Mutations in a nanobody designed against a pyrophosphohydrolase

The target was the (deoxy)nucleoside triphosphate pyrophosphohydrolase of Ignavigranum ruoffiae.

Target sequence: MFIKTINVVAAAIYNDRDQILCFQRGPGRSLAGLWEFPGGKIDPGESQKEALIREIKEELKAELIISQYIGEAAYDYDFGRVEMKLYSATITDNQYQLTEHLQAKWVDRSQLMSLDWAPVDIPLAQELMTKKNL

Starting nanobody, numbered sequentially along the chain: EVQLVESGGGLVQPGGSLRLSCAASGFDFSLYAMSWVRQAPGKGLEWVADILHISLQTYYVDSVKGRFTISRDNAKKSLYLQMNSLRAEDTAVYYCARAAVPPGGDPIIDHRGQGTLVTVSS

Here is the predicted structure of the unmutated complex.
């Protein structure tokens, strides 16, 4: 019996107005329009932070400055288990360029649950709403 | 513990209408996007329609646009599919589905019901 676990890291990108930069999944046949935190898989030999910096550079063309660990969530799929760790972070000059997402939006932290989150992101978005320090 | 129970299928003539219902339990329905998917005899699953949980934005496969309407009632934990102008090619088992979206991946169905058969025949 084989159980595959995929480790993913993601960023909750902040600004100085206590807003989170949230990303909408690009177009597809189904479930386009769900929101997610940007990130990706950890490659062999990478630390979590190395993977996160690489993924944000690839997806957003942005320089990520990681602050602290926020939490983790897991979701069981037919192909295996996905474990996702979320870090708070900033990006240099708040500059980014979308490469695969449909749009991005700065959202007040108190209003995060107004978005259509993908399932694995839901508990992380909820936790982020109550976090005192970023 | 997630349960999805479809109903409302049946035999209908081409051009007719049916309304499918799905009762959901065992999870917070209001936090999940929901889908109708169908499987014609001997075919794979086809995504038919999606509805998001906050914005209530909808998406349809091209073959049903203008004929099918997906809707939901979060208070009743129910999902609906109004099917009008039915055609023989709409014959399929219809499933109420909760989809998951893996990070960086395509949507997959993480739960579905047992389905309800829709037969469109003269």

All structures and binding effects described here were predicted by computation, and none was measured.

(1) The first mutant, S55D/Y59P, altered CDR2 of the starting nanobody. Ser55 had hydrogen-bonded to target Asp116 through both backbone and side chain, while Tyr59 had rested on target Ala32 and bonded to its backbone. The predicted effect was strongly negative, and no reliable binding mode emerged. Asp55 may have repelled the target's aspartate, and proline may have distorted the strand at position 59.

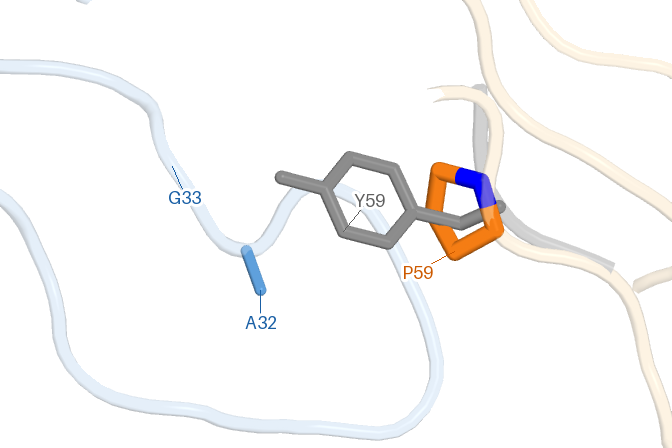
Y59P is overlaid on the starting pose near target Ala32 and Gly33, with the old side chain gray, the new one orange and target residues blue. Dashes in these pictures mark polar contacts in a single prediction; some don't hold up in repeat predictions, and the text doesn't count them.

(2) H53K/D110F replaced His53 in CDR2, which had touched target Asp116 and made a backbone hydrogen bond to it, and Asp110 in CDR3, a hydrogen-bond partner of target Tyr75. The pair was predicted to destabilize the complex severely, leaving its geometry uncertain. Phenylalanine cannot reproduce a carboxylate's bond to tyrosine, which offered one explanation, although Lys53 may also have contributed.

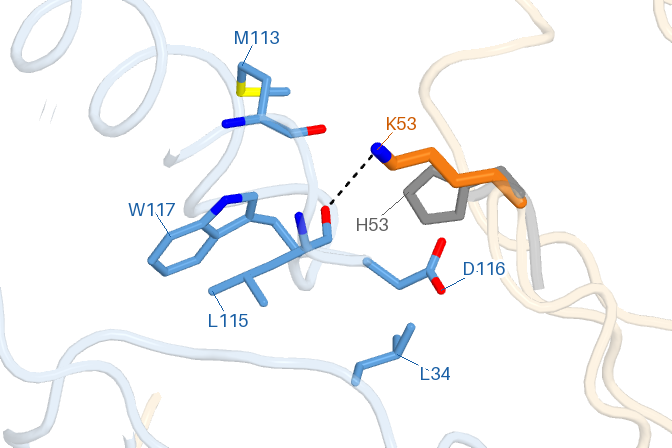
H53K is shown with target Leu34, Leu115, Asp116 and Trp117.

(3) A100E/P103R/P107L changed three CDR3 residues. Ala100 had contacted target Tyr77, Pro103 had sat among target Val8, Val82 and Val120, and Pro107 had leaned on target Leu31. The combination was predicted to be very harmful, and the nanobody could not be placed with confidence. Two new charges probably suited these largely nonpolar surfaces poorly, and removing two prolines may have loosened the loop.

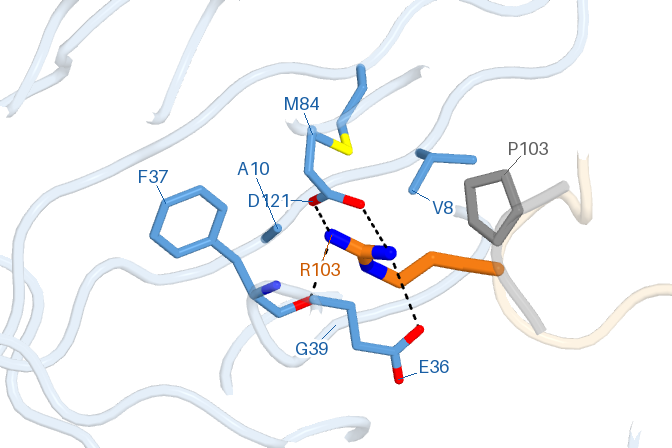
P103R is shown among target Val8, Glu36, Phe37, Met84 and Asp121.

(4) V101Y/D110F introduced two aromatic rings into CDR3. Val101 had nestled against target Arg25, Leu31 and Leu34, and Asp110 had bonded to target Tyr75. A large negative effect was predicted, with no dependable structure for the complex. Tyrosine may have been too bulky for the valine's space, but its effect could not be separated from the loss of Asp110.

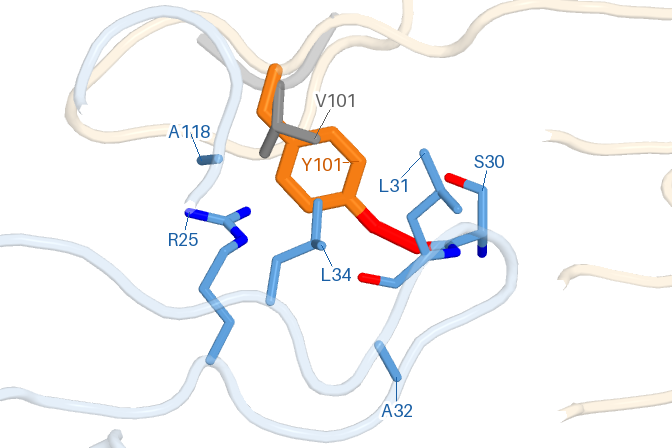
V101Y appears beside target Arg25, Leu31, Leu34 and Ala118.

(5) D50L/V101I enlarged the same valine by one carbon and replaced Asp50 in CDR2, which had touched target Ser30 and Leu31 and hydrogen-bonded to the Leu31 backbone. This mutant was predicted to be highly destabilizing, so the starting design remained the current lead. Its contacts could not be assigned reliably. The Leu50 side chain had no means of keeping the hydrogen bond, and isoleucine may have been an awkward shape at 101.

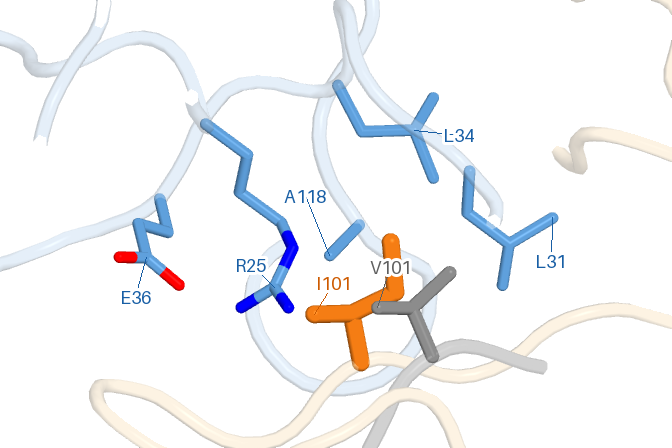
V101I is shown with target Arg25, Leu31, Leu34 and Glu36.

(6) Y59N/A99V replaced the CDR2 tyrosine that had engaged target Ala32 and a CDR3 alanine that had contacted target Leu31. The predicted effect was positive, and the mutant became the current lead. Asn59 only grazed target Ala32, as Val99 did target Pro119. Framework Trp47 gained a contact with target Arg29, while nanobody Asp50, Leu52 and Val101 lost contacts with target Ser30, Leu34 and Arg25, respectively. These changes did not readily explain the gain.

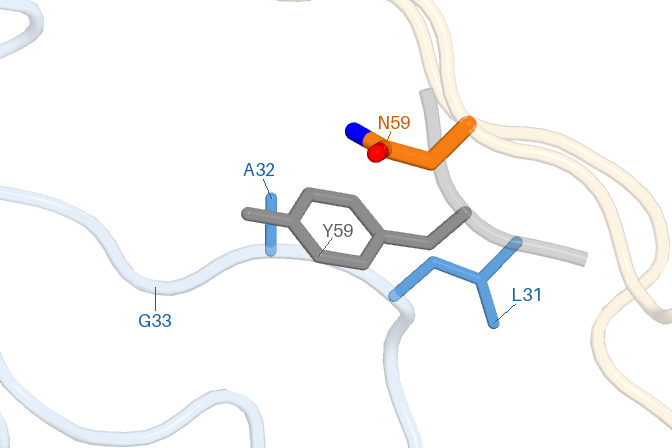
Y59N is shown next to target Leu31, Ala32 and Gly33.

(7) A100E/P103R placed two charges in CDR3 of the current lead, where Ala100 had touched target Tyr77 and Pro103 had fitted against target Val8, Val82 and Met84. The pair was predicted to be harmful and was not kept. Glu100 hydrogen-bonded to target Tyr77 and reached target Pro119. Arg103 formed a salt bridge with target Asp121 and bonded to the target's Phe37 backbone, but retained only Val8 of the proline's partners. The new polar bonds probably failed to repay the lost packing and the cost of burying charge.

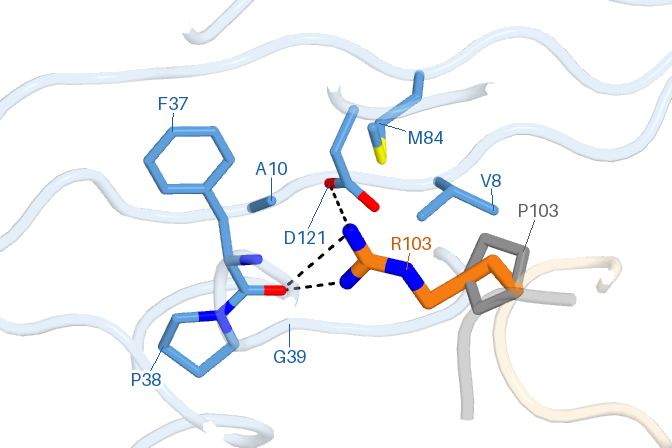
P103R is drawn with target Val8, Phe37, Met84 and Asp121.

(8) H53G/V101L/D106E involved both CDR2 and CDR3. His53 had engaged target Asp116 and the Trp117 backbone, Val101 had touched target Leu34 and made a backbone bond to target Tyr77, and Asp106 had lacked a consistent partner. Together the mutations were predicted to stabilize the complex, and all three were carried forward. Gly53 kept the backbone bond to target Asp116, Leu101 reached target Arg25 as well as Leu34, and Glu106 remained unengaged. Nearby, Pro102 gained a backbone bond to target Arg25, and Pro103 a contact with target Val120. Leucine's longer reach may have seated the loop better, although its contribution was not isolated.

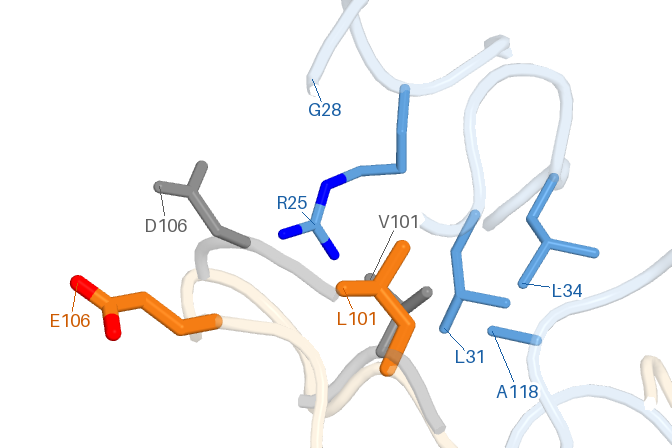
V101L and D106E are shown with target Arg25, Gly28, Leu31 and Leu34.

(9) D50S/G104M replaced Asp50, still bonded to the backbone of target Leu31, and Gly104 in CDR3, which had only brushed target Arg25. The pair was predicted to be helpful, making this mutant the current lead. Ser50 preserved the bond and also lay against that leucine, while Met104 extended onto target Lys41 and Phe79. Asn59 gained a bond to the target's Leu31 backbone, though Ile108 lost contact with target Phe79. Methionine plausibly added nonpolar contact area, and serine may have supplied the hydrogen bond without burying a charge.

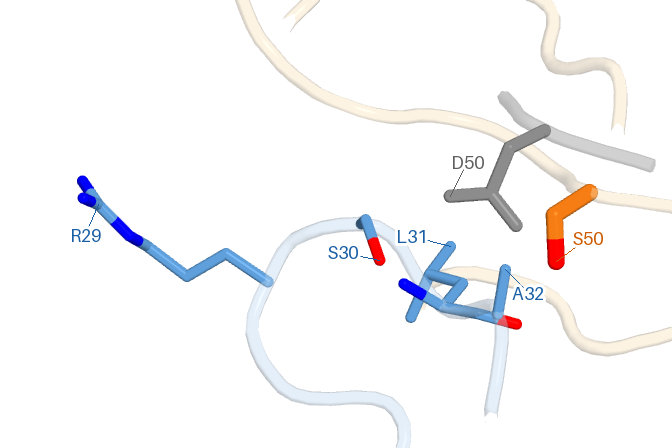
D50S is shown beside target Arg29, Ser30, Leu31 and Ala32.

(10) P102V/D110F altered two CDR3 contacts with the target's aromatic residues. Pro102 had lain against target Tyr77 and Phe79 with its backbone bonded to target Arg25, and Asp110 had bonded to target Tyr75. The prediction was strongly negative. The nanobody shifted position, Val102 touched only target Val82, and Phe110 found no lasting partner. Losing both hydrogen bonds along with the proline's ring contacts was the likely cause.

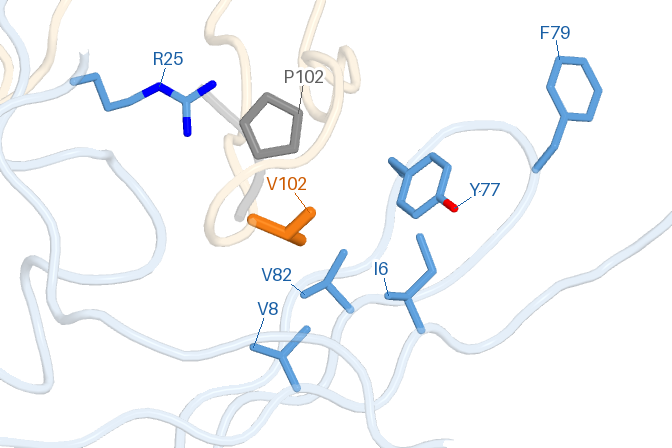
P102V is shown among target Arg25, Tyr77, Phe79 and Val82.

(11) S55K/P103V replaced the serine doubly bonded to target Asp116 and the proline now enclosed by target Val8, Tyr77, Val82, Met84 and Val120. The mutant was predicted to destabilize the complex greatly and yielded no trustworthy arrangement. Despite its complementary charge, lysine was probably too long to mimic serine's close hydrogen bond. Valine preserved hydrophobicity at 103 but may have lacked the shape and rigidity of proline.

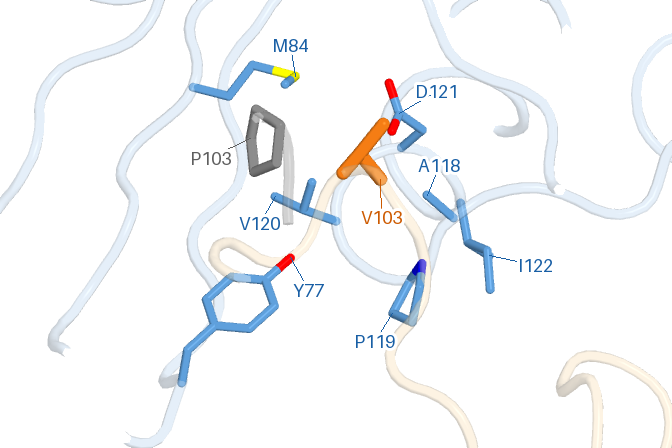
P103V is overlaid on the current lead's pose near target Tyr77, Met84 and Val120.

(12) R98L/P102V removed the other CDR3 hydrogen-bond partner of target Tyr75, Arg98, along with the proline lying on target Tyr77 and Phe79. It was predicted to be very harmful. Leu98 made no persistent contact, and Val102 kept both aromatic contacts but lost the backbone bond to target Arg25. Asn59 also lost its bond to target Leu31. Nonpolar packing apparently could not make up for the missing hydrogen bonds.

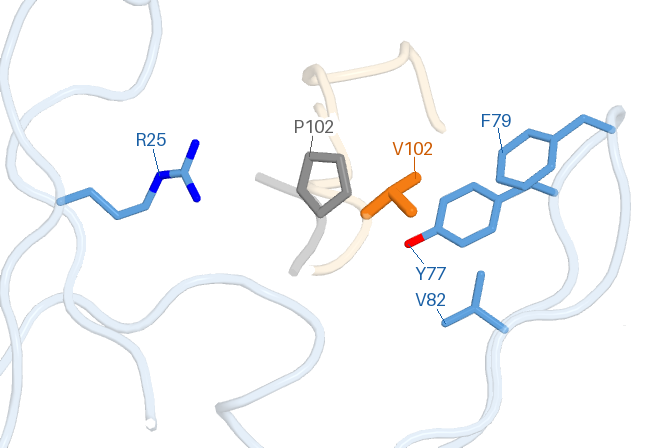
P102V is drawn with target Arg25, Tyr77, Phe79 and Val82.

(13) S30G/L101V/P103R changed the nanobody's Ser30, a CDR1 residue with no regular partner, and two central CDR3 residues. Leu101 had contacted target Arg25, Leu34 and Ala118 and made a backbone bond to target Tyr77, while Pro103 had filled the pocket around target Val8. The predicted effect was large and negative, with no well-defined binding mode. Shortening residue 101 and charging residue 103 probably weakened two adjacent packing sites at once.

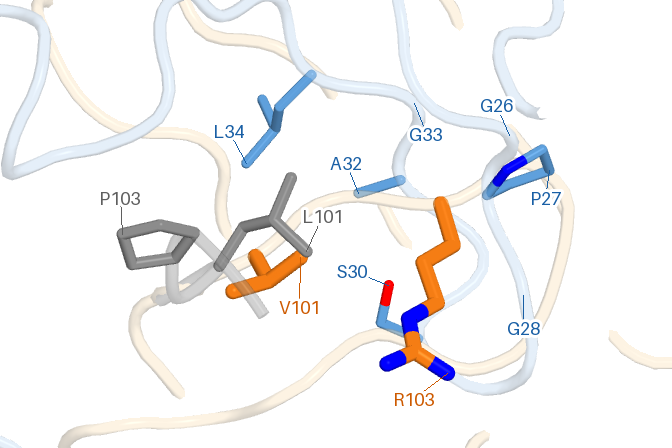
P103R and L101V are overlaid on the current lead's pose, with target Pro27, Ser30, Ala32 and Leu34.

(14) G53P/I54V/P103K combined another change to the pocket proline with two in CDR2. Gly53 and Ile54 had both made backbone bonds to target Asp116, and Ile54 had covered target Ser114, Leu115 and Asp116. Severe destabilization was predicted. Pro53 touched the aspartate but, lacking an amide hydrogen, no longer bonded to it. Val54 kept its bond but packed against only target Ser114. Lys103 formed a salt bridge with target Glu36 and bonded to the target's Phe37 backbone, yet gave up target Tyr77, Val82 and Val120. As with arginine, an ion pair seemed a poor exchange for the proline's fit.

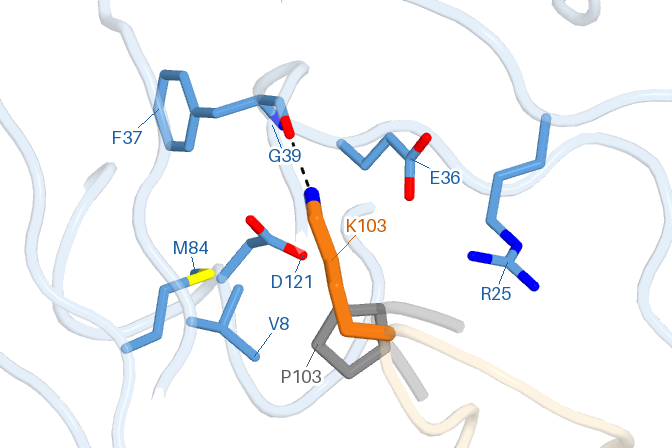
P103K is shown among target Val8, Glu36, Phe37 and Met84.

(15) I108T/D110Y altered the end of CDR3, where Ile108 had rested on target Tyr77 and Asp110 had bonded to target Tyr75. The pair was predicted to be highly harmful, and the nanobody's placement was unresolved. Threonine offered less nonpolar surface, and tyrosine, like phenylalanine, may have been a poor substitute for the compact carboxylate.

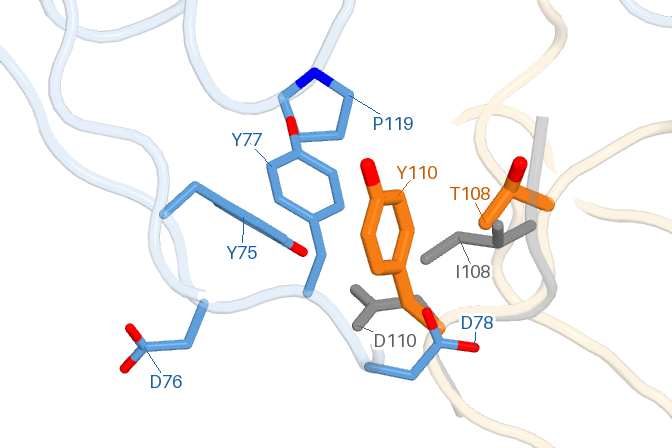
D110Y and I108T are overlaid on the current lead's pose near target Tyr75, Tyr77 and Pro119.

(16) Q57E/L101I added a charge at Gln57, a CDR2 residue without a stable contact, and moved the side-chain branch of the leucine facing target Arg25, Leu34 and Ala118. The predicted effect was strongly negative, and no reliable contacts were obtained. Isoleucine branches close to the backbone and may have fitted poorly, in line with mutant 5, though an unfavorable effect of Glu57 could not be excluded.

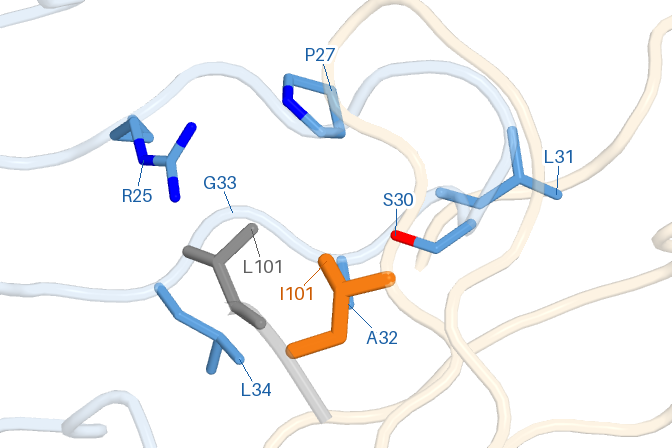
L101I is overlaid on the current lead's pose beside target Arg25, Leu31 and Leu34.

The best design was mutant 9, which carried D50S/H53G/Y59N/A99V/V101L/G104M/D106E. Relative to the starting nanobody, the predicted effect was strongly positive, and the interface was modelled with confidence.

Final sequence: EVQLVESGGGLVQPGGSLRLSCAASGFDFSLYAMSWVRQAPGKGLEWVASILGISLQTNYVDSVKGRFTISRDNAKKSLYLQMNSLRAEDTAVYYCARVALPPMGEPIIDHRGQGTLVTVSS

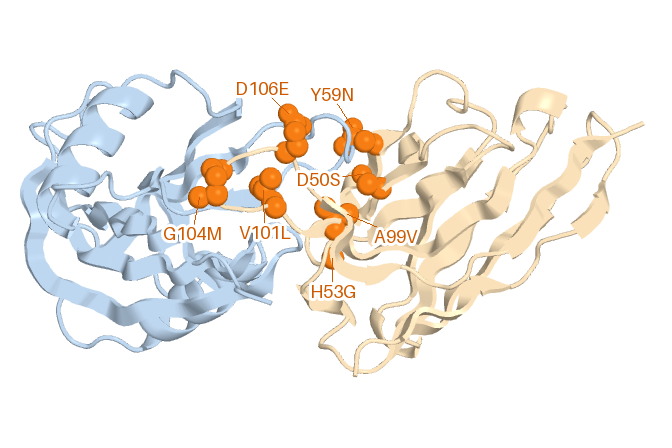
The final complex is shown with the target pale blue, the nanobody pale orange and the side chains that differ from the start as orange spheres.

Overall, the predictions favored a nonpolar, partly rigid center in CDR3. This comprised leucine at 101 against target Arg25, Leu34 and Ala118, proline at 102 on target Tyr77 and Phe79, proline at 103 in the hydrophobic pocket, and methionine at 104 across target Lys41 and Phe79. On either side, Arg98 and Asp110 supplied hydrogen bonds to target Tyr75, and Ile108 covered target Tyr77. In CDR2, the preferred design used small, neutral, polar residues at 50 and 59 to bond to the target's Leu31 backbone. It held target Asp116 with the backbone of residues 53 to 55 and the Ser55 hydroxyl, supported by packing from Ile54.

The predictions disfavored mutants with a charge at 103, even when it formed a salt bridge, valine in place of either central proline, isoleucine or tyrosine at 101, a charge at 55, or an aromatic ring at 110. Because every mutant carried several mutations, these preferences for individual positions remained inferences.